Mutating a nanobody against Msm_0894

The target is the UPF0146 protein Msm_0894 from Methanobrevibacter.

Target sequence: MWDDFAEFILTQATENPTRIVEIAVGKFDGVYQYLKRNENIEIIKTDILPNDDEVIKDDITNPNLELYENADIIYSIRPPSELQPHIERLSRKVDGTFIIKPLCNEDLNISSHKVKLKNYKKASFYIL

Starting nanobody, numbered sequentially along the chain: EVQLVESGGGLVQAGGSLRLSCVASGITVSKAILAWYRQPPGNERDWVATILRDNIIYADSVKGRFTVSRDNAKNTLYLQMNSLEPEDTATYYCWDERNSIWGQGTLVTVSS

All complex structures here are predicted, and each effect on binding is computed from them rather than measured.

1. The first mutant carries p.Leu52Met in the nanobody's CDR2, where leucine only grazes target Arg19, Glu42 and Ile44. The change is predicted to be helpful, and this mutant becomes the running best. Methionine brushes the same residues just as lightly. Its flexible, unbranched chain may fit more comfortably, but the contacts do not explain the gain.

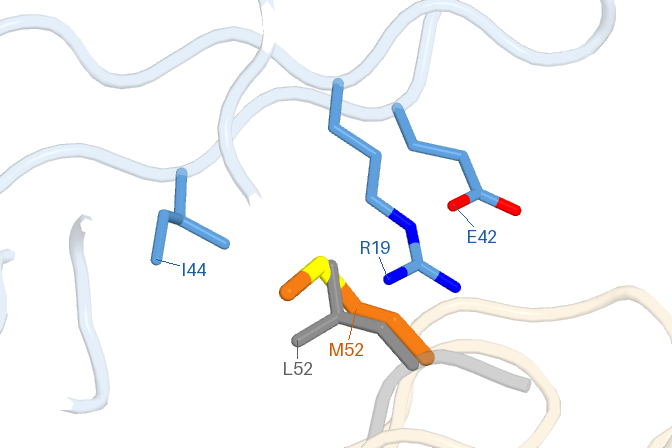
Mutation p.Leu52Met beside target Arg19, Glu42 and Ile44, with the old side chain gray, the new one orange and target residues blue. Dashes in these pictures mark polar contacts in a single prediction; the description keeps to bonds found in a majority of the models.

2. In CDR3, p.Arg98Lys replaces an arginine that hydrogen-bonds to the target backbone at Lys36, Asn38 and Ile41. The calculation strongly disfavors it. Lysine keeps both the charge and the partners, so the cause is not evident. Possibly its single amino group serves several carbonyls less well than arginine's broad guanidinium.

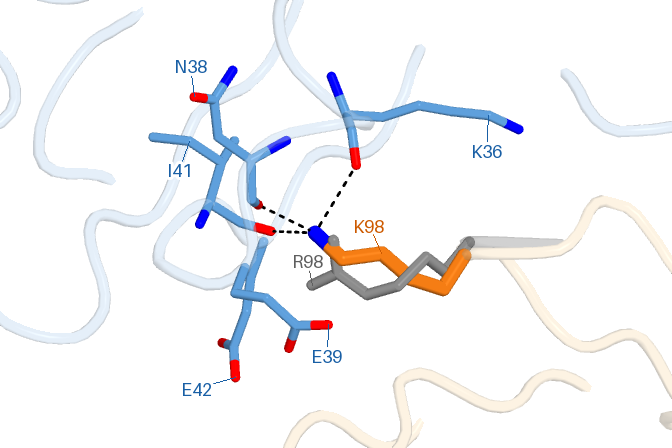
Mutation p.Arg98Lys with target Lys36, Asn38, Glu39 and Ile41.

3. The mutation p.Ile33Tyr alters a CDR1 residue that rests against Glu42 on a target strand. This mutant is far inferior by the score. Yet tyrosine packs against target Glu42, Ile43 and Ile44 and hydrogen-bonds to the backbone of both isoleucines, while nanobody Met52 and Asp54 gain packing and a salt bridge, respectively, with target Arg19. The ring may be awkward to accommodate; evidently more contacts need not mean a better prediction.

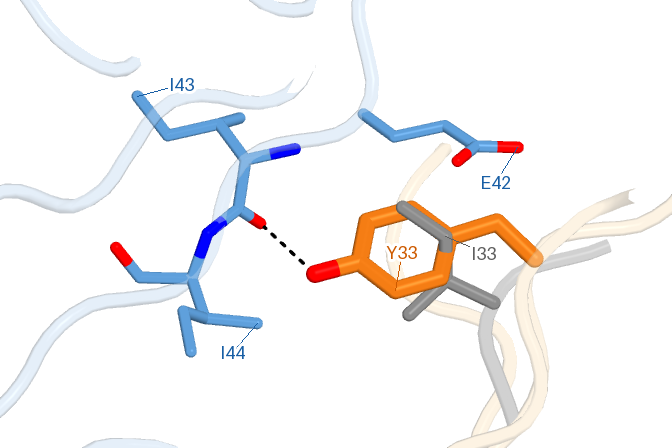
Mutation p.Ile33Tyr with target Glu42, Ile43 and Ile44.

4. Two CDR2 mutations come together, p.Arg53Leu and p.Tyr58Phe. Arg53 lies against target Pro17 and Glu42 and forms a salt bridge with the latter; Tyr58 hydrogen-bonds through its backbone to target Asn64. The pair is predicted to be very harmful, and no reliable binding arrangement emerges. Loss of the salt bridge is a plausible cause, though the two effects cannot be separated.

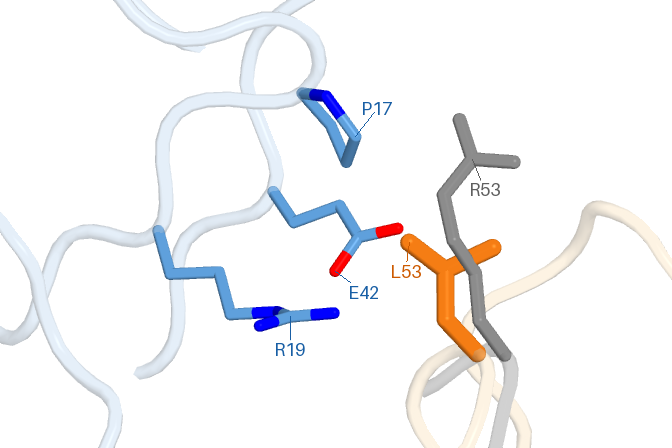
Mutation p.Arg53Leu with target Pro17, Arg19 and Glu42.

5. Nanobody Ile57, in CDR2, packs against the target's helical Glu66 and Leu67. The mutation p.Ile57Gln is predicted to destabilize the complex severely, leaving the nanobody's placement uncertain. A polar amide is probably a poor substitute for hydrocarbon next to the target's leucine.

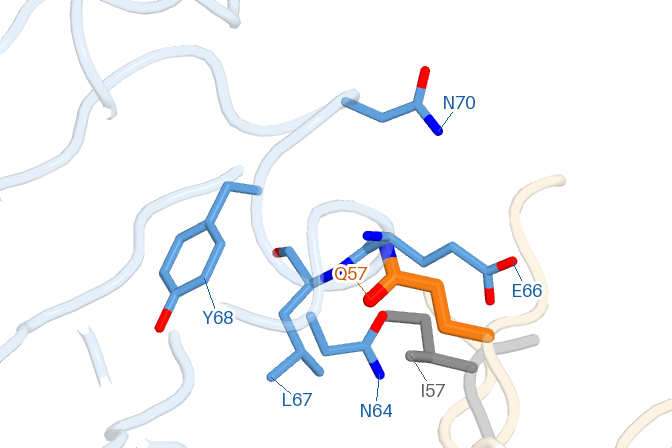
Mutation p.Ile57Gln with target Asn64, Glu66 and Leu67.

6. This mutant combines p.Arg53Gln, at the salt bridge to target Glu42, with p.Asn55Asp, at a CDR2 residue that hydrogen-bonds to target Asn70. By the score it is far inferior, and it cannot be positioned with confidence. Together the mutations remove a positive charge and add a negative one, which may suit this carboxylate-rich surface poorly.

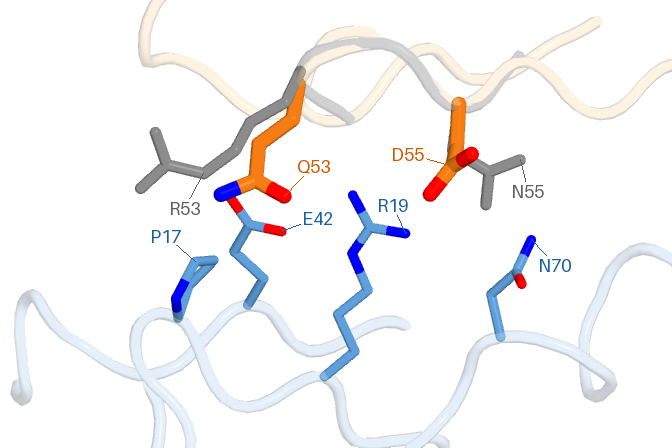
Mutations p.Arg53Gln and p.Asn55Asp, laid onto the earlier design's pose, with target Pro17, Arg19, Glu42 and Asn70.

7. With p.Met52Glu and p.Tyr58Thr, the changes fall on the methionine that skims target Arg19, Glu42 and Ile44 and the tyrosine whose backbone bonds to target Asn64. The combination is heavily disfavored by the calculation and yields no trustworthy geometry. The new glutamate might be repelled by target Glu42, but the threonine could also contribute.

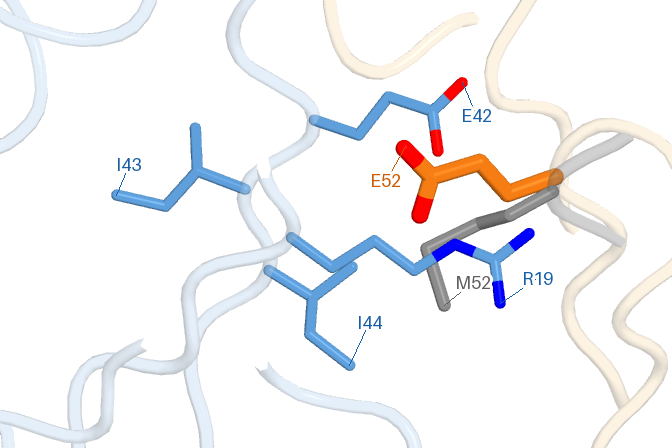
Mutation p.Met52Glu, laid onto the earlier design's pose, with target Arg19, Glu42 and Ile44.

8. The mutations p.Asn55Tyr and p.Tyr58Pro replace the residues that hydrogen-bond to target Asn70 and Asn64, respectively. Together they are predicted to be harmless but bring no clear gain, so the running best stands. Tyr55 now packs against Asn70, and Pro58 retains the backbone bond to Asn64. Since proline has no amide hydrogen, that bond presumably uses the carbonyl, which any residue can supply.

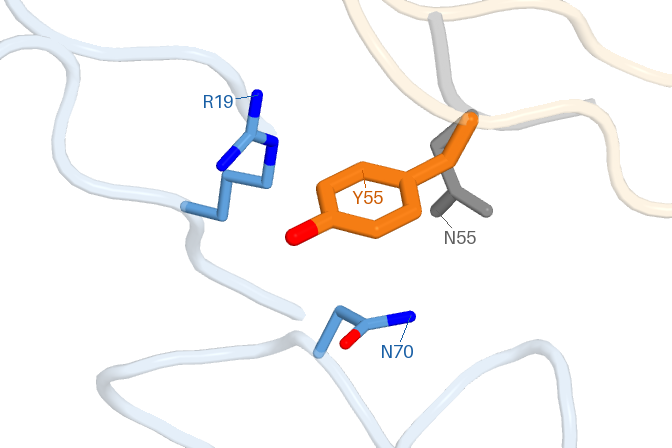
Mutation p.Asn55Tyr with target Arg19 and Asn70.

9. Here p.Arg53Tyr accompanies p.Arg98Gln, replacing both the arginine paired with target Glu42 and the one bonded to the target backbone at Lys36, Asn38 and Ile41. The calculation predicts marked destabilization and finds no dependable pose. Losing two cationic hydrogen-bond donors is a likely reason, although their shares are unknown.

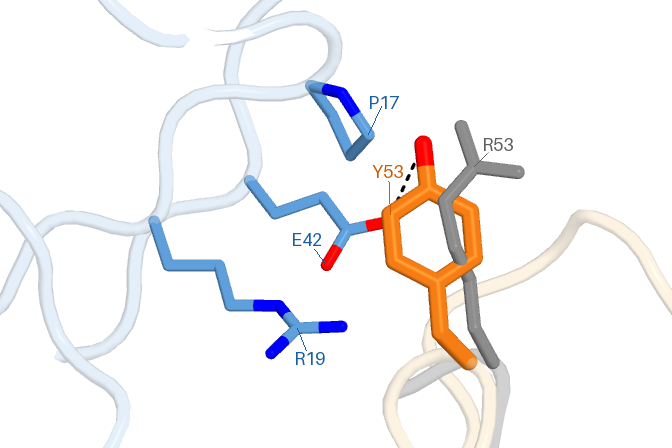
Mutation p.Arg53Tyr with target Pro17, Arg19 and Glu42.

10. The mutation p.Arg53Gln returns, now with p.Tyr58Glu; the old residues meet target Pro17 and Glu42, and target Asn64, respectively. The mutant is inferior by the score. Gln53 hydrogen-bonds to target Arg19 and Glu42, and Glu58 keeps the backbone bond to Asn64. Neutral hydrogen bonds may not repay the lost salt bridge, and the added acid may carry its own cost.

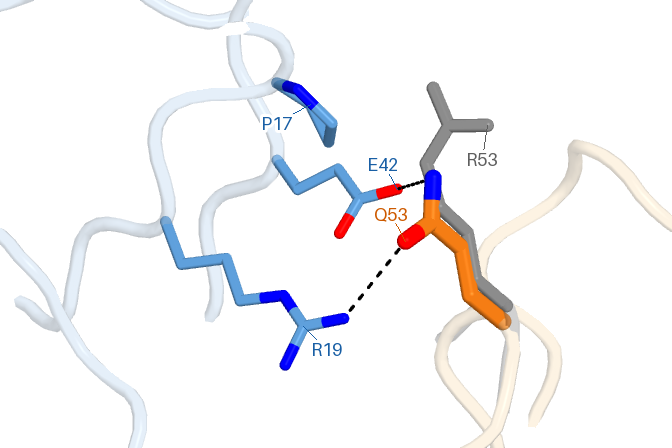
Mutation p.Arg53Gln with target Pro17, Arg19 and Glu42.

11. In p.Ile33Arg, a positive side chain replaces the isoleucine lying against target Glu42. The mutation is predicted to be very harmful, with no well-defined complex. Despite the nearby acid, this site may prefer a compact nonpolar residue, a reading that also fits the tyrosine result.

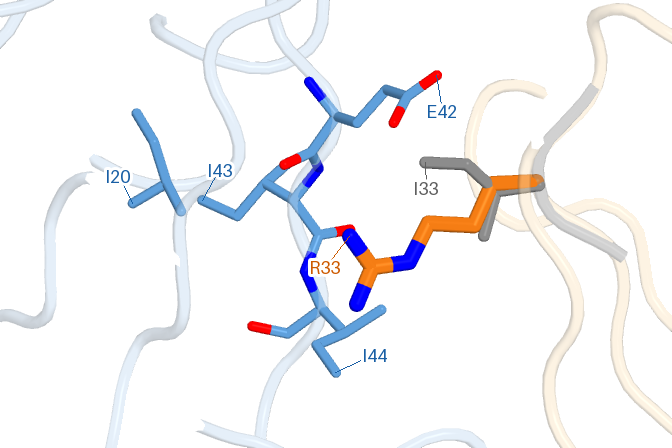
Mutation p.Ile33Arg, laid onto the earlier design's pose, with target Glu42, Ile43 and Ile44.

12. This mutant joins p.Ile57Lys to p.Glu97Gln. Ile57 contacts target Glu66 and Leu67, while Glu97, in CDR3, hydrogen-bonds to target Tyr32 and, through its own backbone, to target Lys36. The pair is strongly disfavored by the calculation, and its docking is uncertain. Poorer nonpolar packing at 57, a weaker acceptor at 97, or both could be responsible.

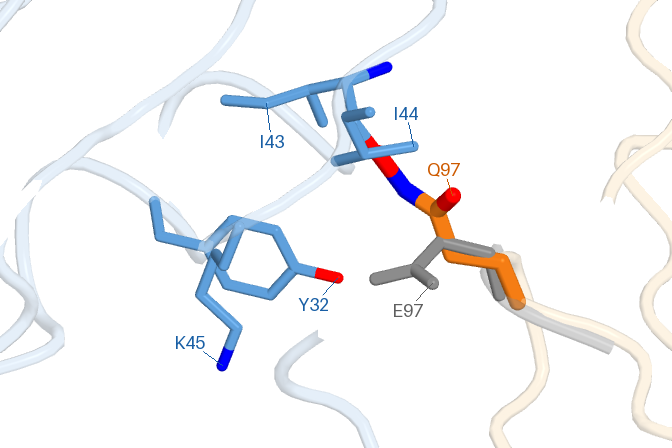
Mutation p.Glu97Gln with target Tyr32, Ile43, Ile44 and Lys45.

13. The mutation p.Ile57Glu puts an acid where isoleucine meets target Glu66 and Leu67. Severe destabilization is predicted, without a credible pose. Repulsion from Glu66 may contribute, but neutral glutamine also fares badly, so lost hydrophobic contact is the more general explanation.

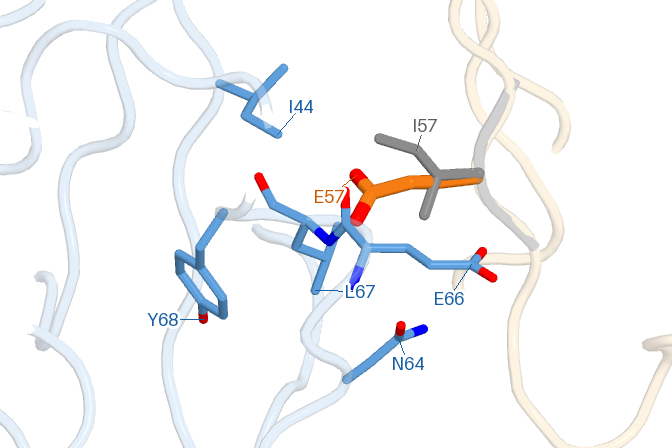
Mutation p.Ile57Glu, laid onto the earlier design's pose, with target Asn64, Glu66 and Leu67.

14. With p.Ile57Tyr, an aromatic ring takes the isoleucine's place against target Glu66 and Leu67. The score marks this mutant as far inferior, and its position on the target is unresolved. Tyrosine offers ample nonpolar surface, which suggests that size and shape matter here too.

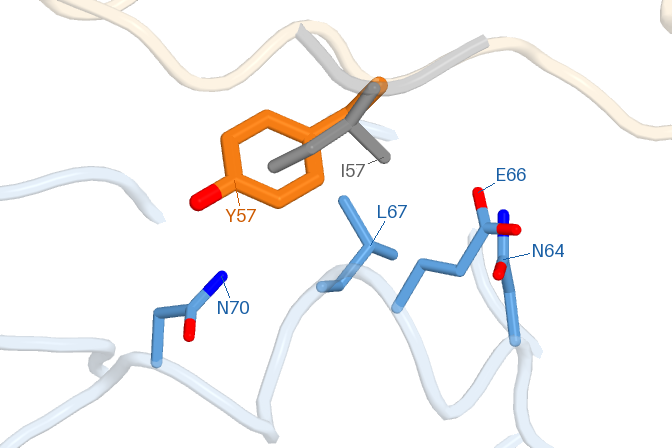
Mutation p.Ile57Tyr with target Asn64, Glu66, Leu67 and Asn70.

15. A smaller ring enters with p.Ile57His, at the same contact with target Glu66 and Leu67. It is predicted to be very harmful, and no convincing arrangement is found. Flat, polar histidine probably cannot reproduce the fit of a branched aliphatic side chain.

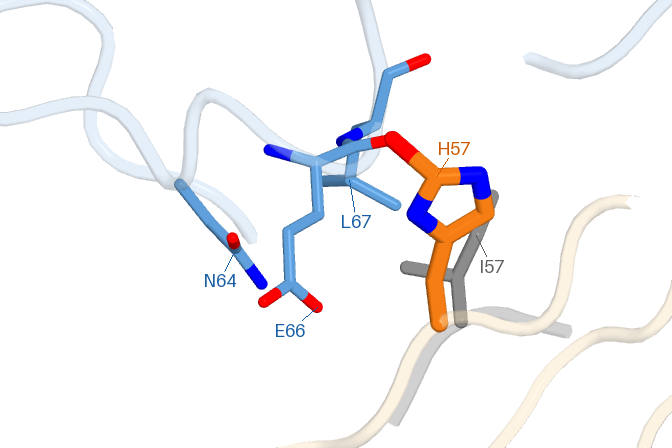
Mutation p.Ile57His with target Asn64, Glu66 and Leu67.

16. The mutation p.Asn55Leu replaces the asparagine hydrogen-bonded to target Asn70 with a nonpolar residue of similar size. The calculation favors it, and it becomes the running best, with Met52 retained. Leucine packs against both Asn70 and target Arg19, apparently more than repaying the lost bond. Tyrosine here, in a double mutant with no net effect, packs only against Asn70, so reaching Arg19 may be what counts.

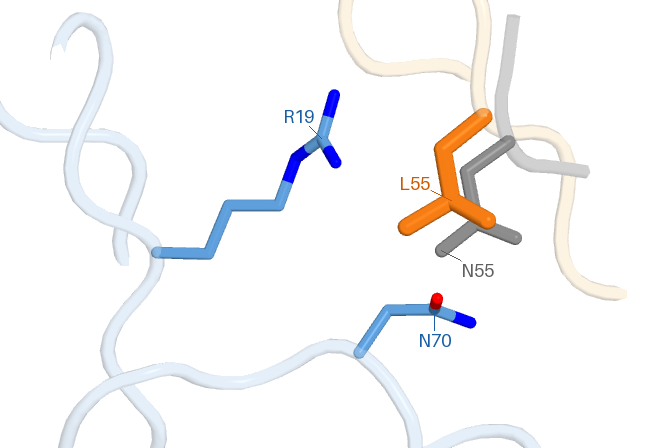
Mutation p.Asn55Leu with target Arg19 and Asn70.

17. In this mutant, p.Ile33Leu changes the residue resting on target Glu42, and p.Tyr58Lys the one whose backbone bonds to target Asn64. The pair is predicted to stabilize the complex, and both mutations enter the running best. Leu33 packs along target Glu42, Ile43 and Ile44, and the Lys58 backbone bonds to target Glu66 as well as Asn64. Nanobody Met52 settles against target Arg19, while nanobody Arg53 adds hydrogen bonds to the backbone of target Glu39 and from its own backbone to Glu42. The loops may sit more snugly, but neither mutation can be credited alone.

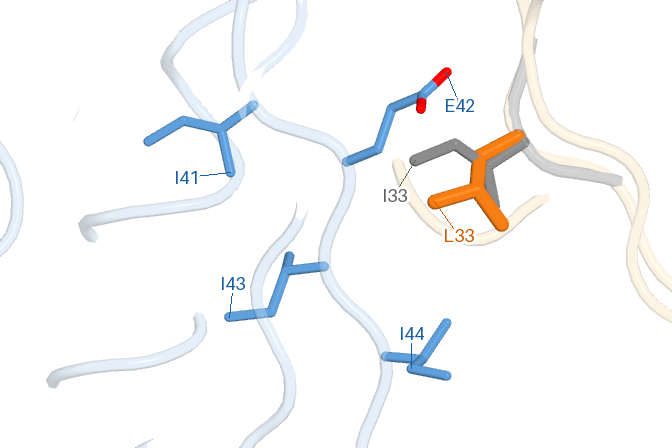
Mutation p.Ile33Leu with target Glu42, Ile43 and Ile44.

18. The mutation p.Arg53Phe replaces an arginine that now touches target Pro17, bonds to the backbone of target Glu39, and holds target Glu42 by a salt bridge and a backbone hydrogen bond. Against the running best, it is inferior by the score. Phenylalanine preserves the Pro17 packing and the backbone bond to Glu42 but loses the other two interactions, and nanobody Leu33 loses contact with target Ile43. This single mutation suggests that arginine's charged tip matters beyond packing.

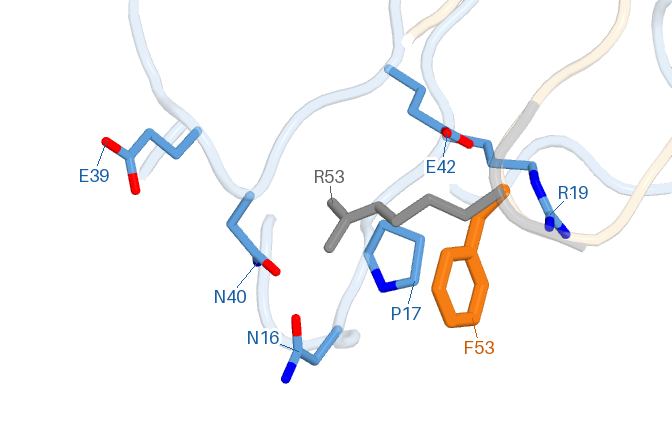
Mutation p.Arg53Phe with target Pro17, Glu39 and Glu42.

19. In CDR2, p.Thr50Tyr enlarges a residue that scarcely reaches target Ile56. It is predicted to be harmful. Tyrosine packs against target Ile44 and Ile56, but the hydrogen bonds from nanobody Arg53 to target Glu39 and from nanobody Lys58 to target Glu66 disappear. The ring may nudge CDR2 out of its preferred position.

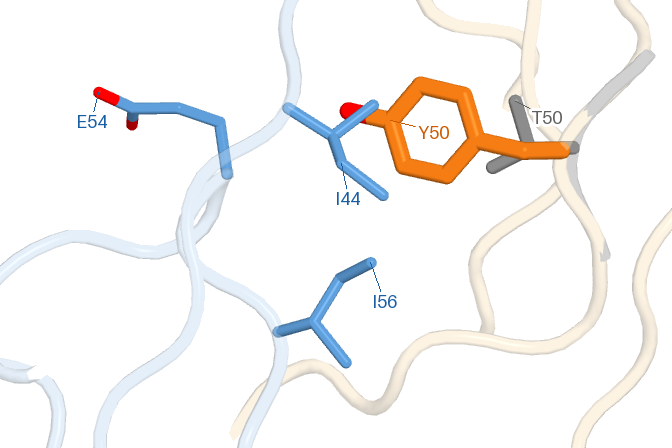
Mutation p.Thr50Tyr with target Ile44, Glu54 and Ile56.

The best design overall is mutant 17, carrying p.Ile33Leu, p.Leu52Met, p.Asn55Leu and p.Tyr58Lys. It is far superior to the starting nanobody by the score, and its interface is predicted with confidence.

Final sequence: EVQLVESGGGLVQAGGSLRLSCVASGITVSKALLAWYRQPPGNERDWVATIMRDLIIKADSVKGRFTVSRDNAKNTLYLQMNSLEPEDTATYYCWDERNSIWGQGTLVTVSS

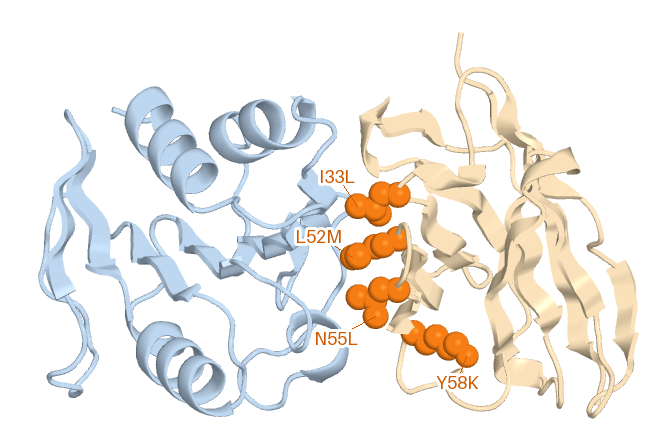
The final complex, with the target pale blue, the nanobody pale orange and the side chains that differ from the start as orange spheres.

For this target, the predictions favor a nanobody with two well-placed arginines: Arg53 to pair with target Glu42, and Arg98 to bond to the target backbone at Lys36, Asn38 and Glu39. They also favor moderately sized nonpolar side chains: Ile57 against target Glu66 and Leu67, Leu33 along target residues 42 to 44, Met52 against target Arg19 and Glu42, and Leu55 against target Arg19 and Asn70. Nanobody position 58 bonds through its backbone and seems more permissive, with lysine favored in combination with Leu33.

Other modelled contacts are never tested individually. Nanobody Tyr37, Arg45, Trp95 and Trp102 gather around target Asp53 and Glu54, and nanobody Trp47 covers target Ile56 and Leu67. Nanobody Asp54 and Lys63 form salt bridges with target Arg19 and Glu66, respectively, and nanobody Glu97 and Ser100 hydrogen-bond to target Tyr32 and Lys36.

The predictions disfavor replacing either of the two key arginines, even with lysine at 98, and putting polar or aromatic residues at 57, tyrosine or arginine at 33, or tyrosine at 50. Every mutant that adds an acidic residue also fares worse, though usually alongside a second mutation.